# Reading the interface of a minibinder for copper resistance protein C

The binder covers a surface of beta strands, loops and a short helical stretch on Escherichia coli copper resistance protein C, where nonpolar side chains lie among lysines and arginines.

Target sequence: HPELKSSVPQADSAVAAPEKIQLNFSENLTVKFSGAKLTMTGMKGMSSHSPMPVAAKVAPGADPKSMVIIPREPLPAGTYRVDWRAVSSDTHPITGNYTFTVK

Starting minibinder, 76 residues: MKLKKAEILITPSGEVFVNFNGHTLEVSMDENGNATAEEWEYPDPDEEITEEDYKQIFKEVRKMLKEGKRYAVVIQ

Co-folded model of the target and the binder:
């Protein structure tokens, strides 16, 4: 089964707004059947916030073990959750999630 | 008119994955043959999948299940 080896931005990090989010896996992916959802879970200056879907496309990364999430719009400062599904080249699916913060 | 393409994979474990014009879906089928789909992305609103597109996707998935087929490419 594919495992998420690393991401940019890293899980639990705080970074300047990225133009893309890269997910690196332990195995080659079939990205056309893989996917990811990006959710803004907190916004700077808000004491409470309902989760807000973020429009984004998923595309193959440069490495066959990677995929990228490309937001439609620049990401405002806040907290974000990535929910991902990776389907390996041998058709084994697995899901996971992590968070990061945009300063 | 632009052509529409669906690639459909049914895994050995029975998961049904579809790529429809770049949209990633997982299709669920109940015991009565009723189908639903979950999109695995928050798509651009300008590229939404129509109800007719979903009906055609579900029809092909049902056909594949009946025939024991695990991969298909459908172009309209």
């Amino acid at each position: 089964h594919p495992e998420l080896k690393s991401s940019v931005p890293q899980a639990d990090s705080a970074v300047a707004a990225p133009e893309k989010i890269q997910l690196n896996f332990s195995e080659n992916l079939t990205v056309k059947f893989s996917g990811a959802k990006l959710t803004m879970t907190g916004m700077k200056g808000m004491s409470s916030h309902s989760p807000m879907p973020v429009a984004a496309k998923v595309a193959p990364g440069a490495d066959p073990k990677s995929m990228v999430i490309i937001p439609r719009e620049p990401l405002p400062a806040g907290t974000y959750r990535v929910d991902w599904r990776a389907v390996s080249s041998d058709t084994h699916p697995i899901t996971g999630n992590y968070t990061f913060t945009v300063k | 008119m632009k052509l529409k393409k669906a690639e459909i994979l049914i895994t050995p474990s029975g998961e049904v994955f579809v790529n429809f014009n770049g949209h990633t879906l997982e299709v669920s089928m109940d015991e009565n043959g009723n189908a639903t789909a979950e999109e695995w992305e928050y798509p651009d609103p300008d590229e939404e999948i129509t109800e007719e597109d979903y009906k055609q996707i579900f029809k092909e998935v049902r056909k594949m299940l009946k025939e024991g087929k695990r991969y298909a490419v459908v172009i309209q």

All structures and binding changes here are computational predictions, not observations. Each round alters the template, meaning the best design so far, and substitutions carry forward only where stated. Residues belong to the binder unless marked as the target's.

## Round 1

Problem: Is the V18->H, P43->M, P45->Q variant predicted to bind less well than the starting template?

Solution: Yes, far weaker binding is predicted. V18, in strand 2, grazes target F33, while the loop prolines brush target A55 and R72. The variant cannot be placed reliably. Losing a strand-favoring valine or the stiff prolines may unsettle the fold.

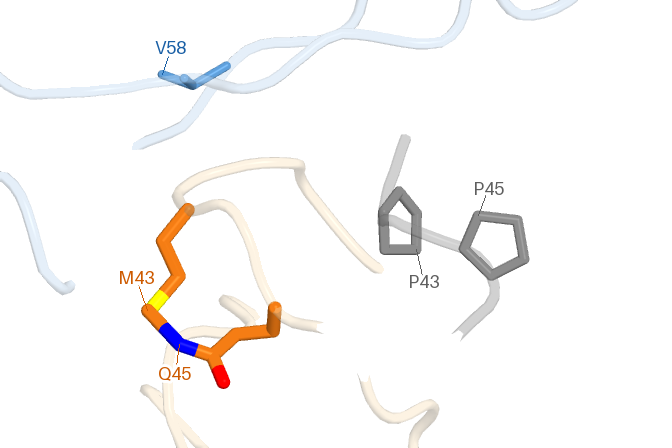
P43->M and P45->Q near target V58, with the old binder laid onto the new pose, old side chains gray, new ones orange and target residues blue. Here and below, any dashes link polar atoms that lie close in one sampled model; the description keeps to bonds found in a majority of the models.

## Round 2

Problem: Say whether T24->S raises predicted binding.

Solution: It does, slightly. In strand 3, threonine hydrogen-bonds to the backbone of target K32 and S34 and rests against target F33 and S34. Serine keeps only the bond to target S34 but adds one to target R85, perhaps because losing the methyl group lets the hydroxyl reorient. S24 enters the template.

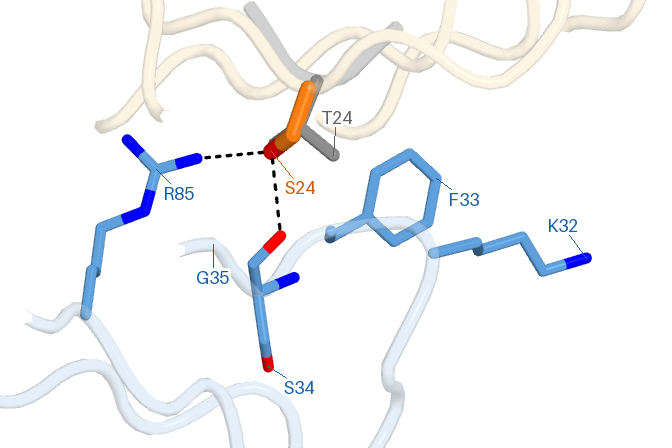
T24->S with target K32, F33, S34, G35 and R85.

## Round 3

Problem: Is the binder expected to be worse than the template after E7->D, I49->P and Y71->R?

Solution: No, it is predicted to bind about the same. D7, in strand 1, preserves the salt bridge to target K32. R71 meets target F33 more closely than tyrosine does but brings positive charge near target K32, effects that may cancel. Loop position 49 makes no lasting contact.

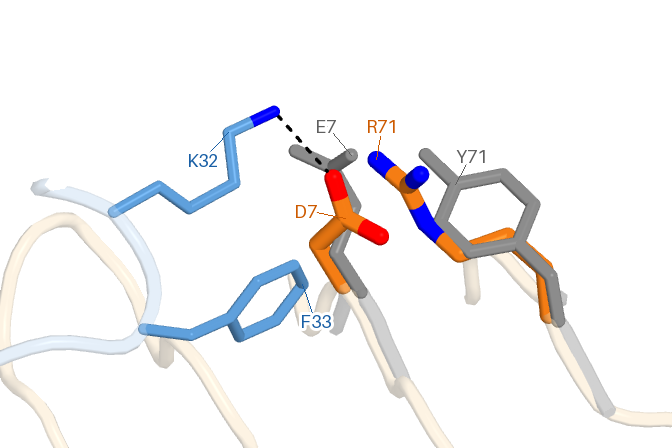
E7->D and Y71->R with target K32 and F33.

## Round 4

Problem: Are S24->N, E47->D and K63->E expected to make a better or a worse binder?

Solution: A worse binder, by prediction. N24 keeps the bond to target S34 and touches target G35, but loses the bond to target R85. The shorter D47 drops a loop salt bridge to target K57, and W40 loses packing against target G35 and K37. Any of these losses could contribute. Helix position 63 stays off the interface.

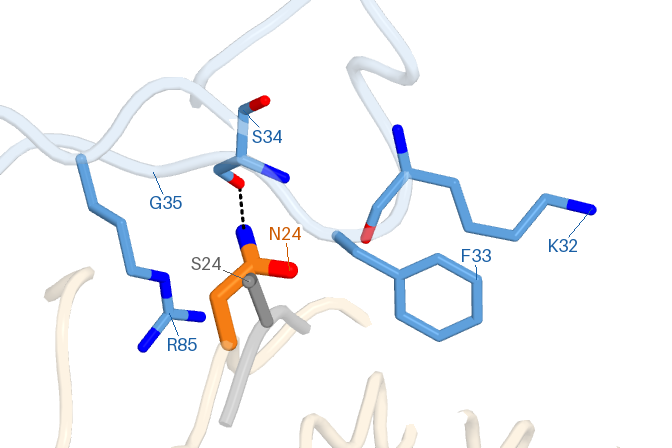
S24->N with target S34, G35 and R85.

## Round 5

Problem: Would E15->M, V18->L and E26->D be a gain or a loss for modelled binding?

Solution: A large predicted loss. Local contacts do not explain it: position 15 still meets target P93, 18 grazes target F33, and 26 pairs with target R85. Farther away, Y42 loses its backbone bond to target A56 and its contact with target L38, and W40 leaves target T95, suggesting a shifted loop.

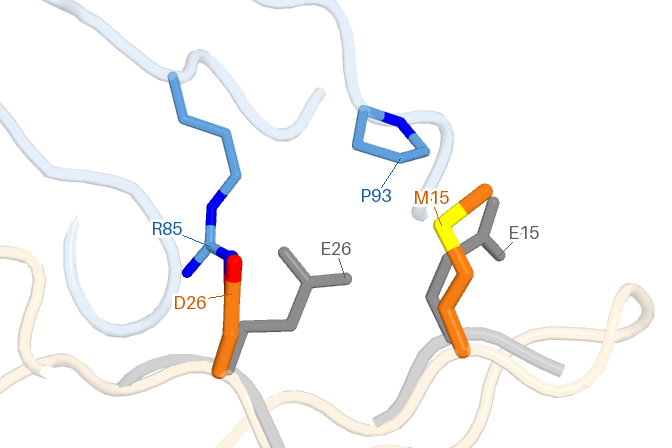
E15->M and E26->D with target R85 and P93.

## Round 6

Problem: Is weaker binding predicted with E15->D and N32->K?

Solution: No, comparable binding is expected. The shorter D15, in strand 2, draws back from target P93, and loop position 32 has no steady partner. D44 trades its salt bridge with target R72 for one with target K57, plausibly an even exchange.

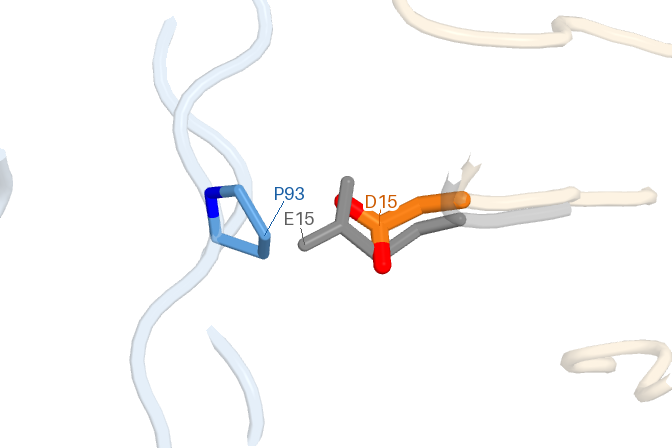
E15->D with target P93.

## Round 7

Problem: Say whether N32->K alone raises computed binding.

Solution: It doesn't; predicted binding is flat. Neither side chain engages the target from this loop, so the added charge probably has little to act on.

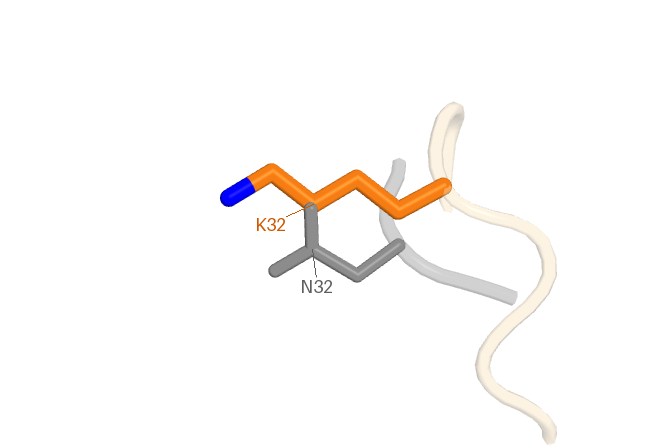
N32->K, with no target residue near enough to draw.

## Round 8

Problem: Is the binder expected to be worse after I8->D?

Solution: Yes, it is predicted to bind far worse. I8, in strand 1, only skims target F33, yet the variant has no dependable binding position. Strand side chains alternate faces, so with E7 and L9 facing the target, I8 probably supports the binder's core, where a charge would be costly.

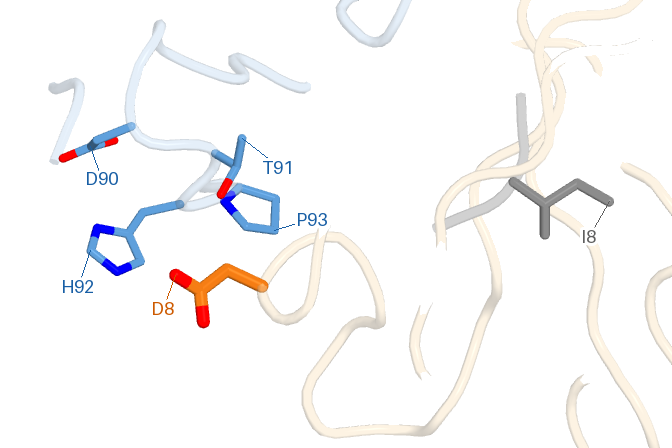
I8->D near target D90, T91, H92 and P93, with the old binder laid onto the new pose.

## Round 9

Problem: Is F17->V expected to make a better or a worse binder?

Solution: Probably a worse one, according to the prediction. From strand 2, the ring spans target F33, R85, V87 and P93, whereas valine reaches only target F33. L9 also loses target T91. New contacts from T11 to target P93 and S13 to target H92 seem not to replace that broad nonpolar cover.

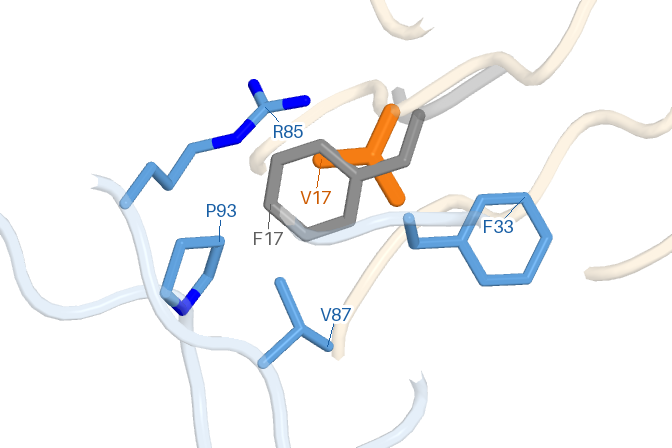
F17->V with target F33, R85, V87 and P93.

## Round 10

Problem: Would E7->D with Y71->R be a gain or a loss?

Solution: Neither one is predicted. As in round 3, D7 retains the salt bridge to target K32, while R71 leans on target F33 close to that same lysine. Repulsion may again offset the added packing.

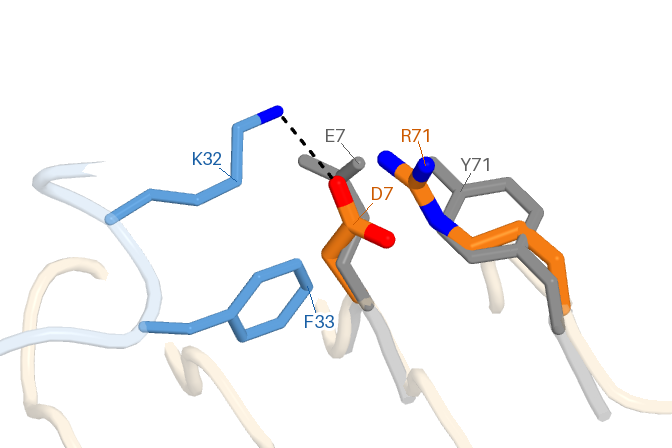
E7->D and Y71->R beside target K32 and F33.

## Round 11

Problem: Is the V18->L, N19->D, S24->Y variant expected to bind less well?

Solution: Yes, much weaker binding is predicted. In the template, N19 bonds to the backbone of target K32, and S24 to target S34 and R85. No trustworthy complex emerges for the variant. Aspartate lacks asparagine's hydrogen-bond donor, tyrosine may crowd the site, and leucine may disturb the fold, but these effects cannot be separated.

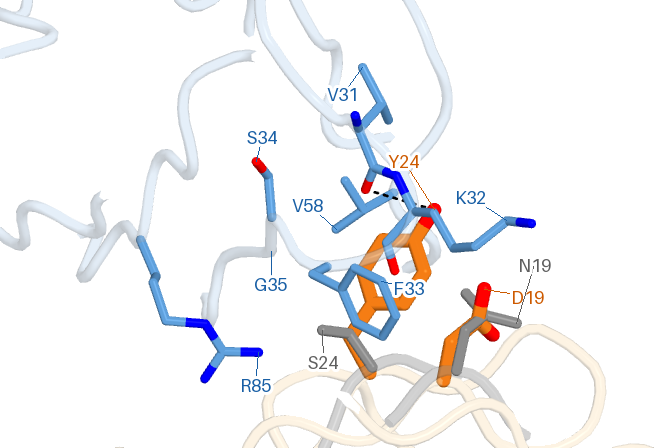
S24->Y and N19->D near target K32, F33, S34 and R85.

## Round 12

Problem: Say whether V18->I, N19->F and E26->Y raise modelled binding.

Solution: They don't; they lower predicted binding sharply. The aromatic replacements cannot reproduce N19's hydrogen bond to target K32 or E26's salt bridge to target R85. That is a plausible cause, although V18 changes too and the variant's placement is too uncertain to show new contacts.

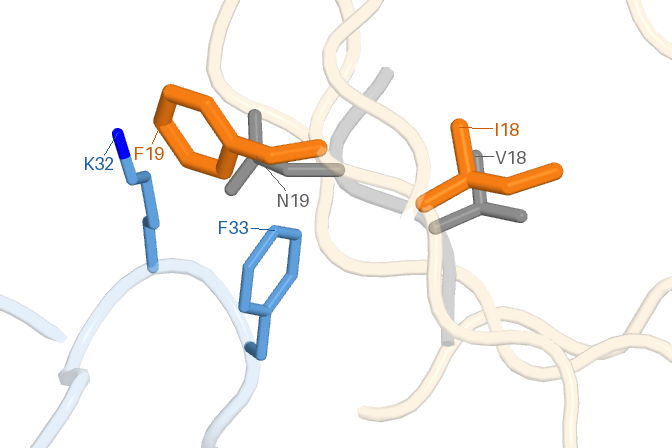
N19->F and V18->I with target K32 and F33.

## Round 13

Problem: Is the binder expected to be worse after E7->D, E41->G and V61->I?

Solution: No, it is predicted to bind better. D7 keeps glutamate's contacts with target K32 and F33, loop residue G41 still just brushes target A36 and K37, and helix position 61 stays off the interface. Y71 settles against target F33 as N19 leaves it. These contacts do not clearly explain the gain, and all three substitutions enter the template together.

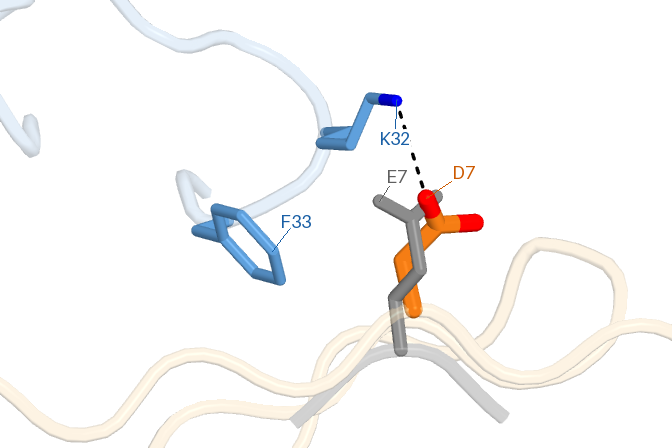
E7->D with target K32 and F33.

## Round 14

Problem: Is G41->Q predicted to make a better or a worse binder?

Solution: Neither; modelled binding stays comparable. Glutamine adds only glancing contact with target A56 and V58, while D44 loses its salt bridge to target R72. Glycine's flexibility therefore seems unnecessary here.

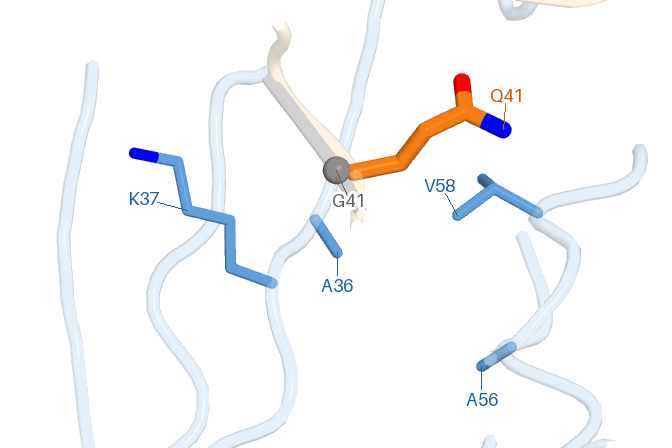
G41->Q with target A36, K37, A56 and V58.

## Round 15

Problem: Would E15->D with S28->D be a gain or a loss?

Solution: A predicted gain. D15 eases away from target P93, and position 28, in strand 3, has no steady contact before or after. T11 gains target T91 while Y42 loses target L38, leaving no clear explanation. Extra negative charge may suit this basic surface at a distance, but D28 is not tested alone. Both substitutions enter the template.

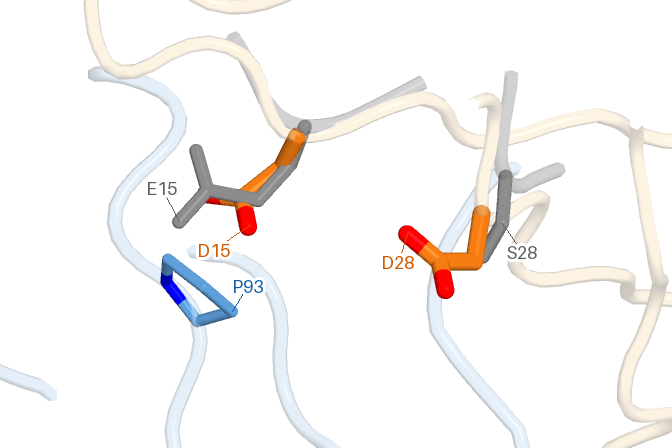
E15->D and S28->D with target P93.

## Round 16

Problem: Is weaker binding expected with I10->L, S13->Y and E39->V?

Solution: No, similar binding is predicted. Loop residue Y13 reaches target H92, which serine does not. Position 10 remains out of contact, and 39 still skims target K37. W40 loses its backbone bond to target A36, so gains and losses may balance.

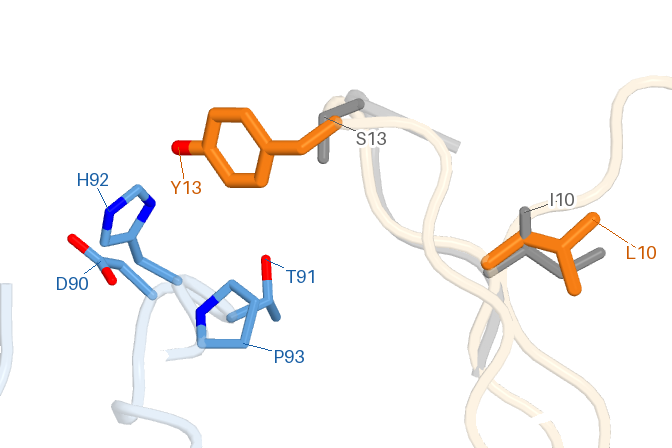
S13->Y and I10->L with target D90, T91, H92 and P93.

## Round 17

Problem: Say whether G41->N with Y42->E raises predicted binding.

Solution: It doesn't; computed binding is flat. Y42's packing against target K37, P53 and V54 disappears, along with its backbone bond to target A56. New hydrogen bonds may compensate: E42's backbone engages target R72, and N41 reaches the backbone of target V58.

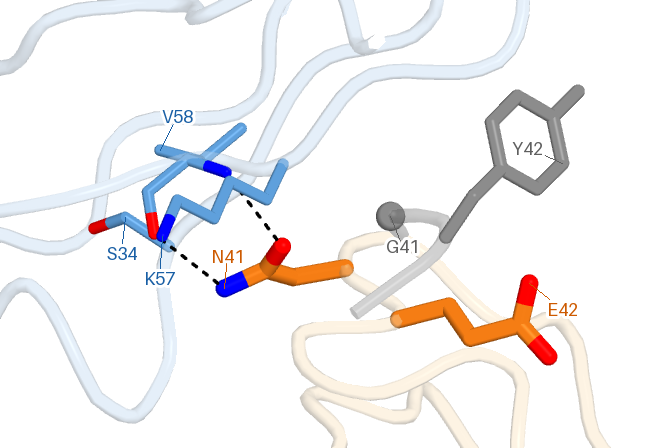
Y42->E and G41->N near target S34, K57 and V58, with the old binder laid onto the new pose.

## Round 18

Problem: Is the binder predicted to be worse after S13->Y and Q56->L?

Solution: No, it is expected to bind about the same. Unlike serine, Y13 rests against target H92 and hydrogen-bonds to it, while helix position 56 stays clear of the target. As in round 16, this contact seems to add little, perhaps because it lies at the exposed rim.

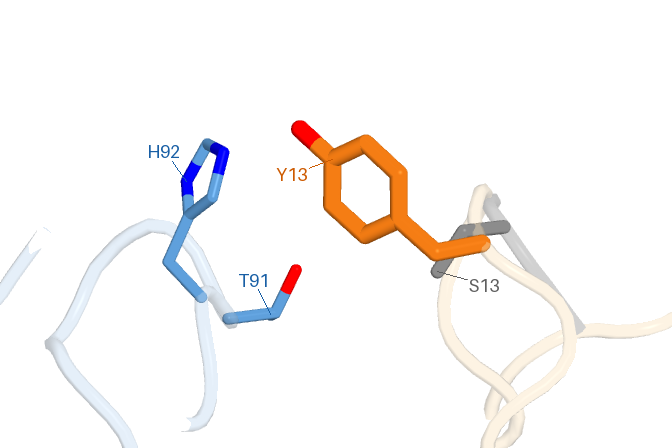
S13->Y with target T91 and H92.

## The resulting design

The best design comes from round 15 and carries E7->D, E15->D, T24->S, S28->D, E41->G and V61->I. It is predicted to bind far better than the start, with moderate confidence in its modelled interface.

Final sequence: MKLKKADILITPSGDVFVNFNGHSLEVDMDENGNATAEEWGYPDPDEEITEEDYKQIFKEIRKMLKEGKRYAVVIQ

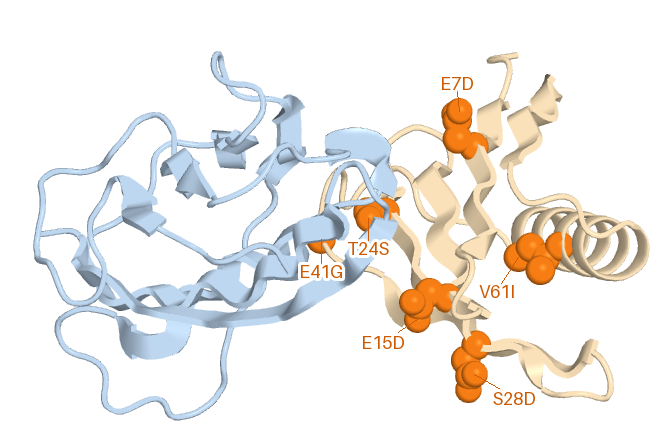
The final complex, with the target pale blue, the binder pale orange and side chains that differ from the start as orange spheres.

## What this target wants

The predictions favor nonpolar cover around target F33, supplied by L9, Y71 and F17, where a large ring probably beats a small side chain. W40 lies across target G35, K37, D83, W84, R85 and T95, although no substitution tests it. Acidic residues at 7, 26 and 38 pair with target K32, R85 and K37 respectively, and those at 44 and 46 with target R72. Compact hydrogen-bonding side chains meet the target's backbone: asparagine at 19 and, slightly ahead of threonine, serine at 24.

The predictions disfavor aspartate at 8, as well as combinations that replace V18 or put aromatics at 19, 24 or 26, though those effects are not isolated. They tolerate variety at 13, 32 and 41, and even the loss of Y42 when N41 accompanies it. Overall, they favor preserving the likely strand core and the central contacts over adding contacts at the rim.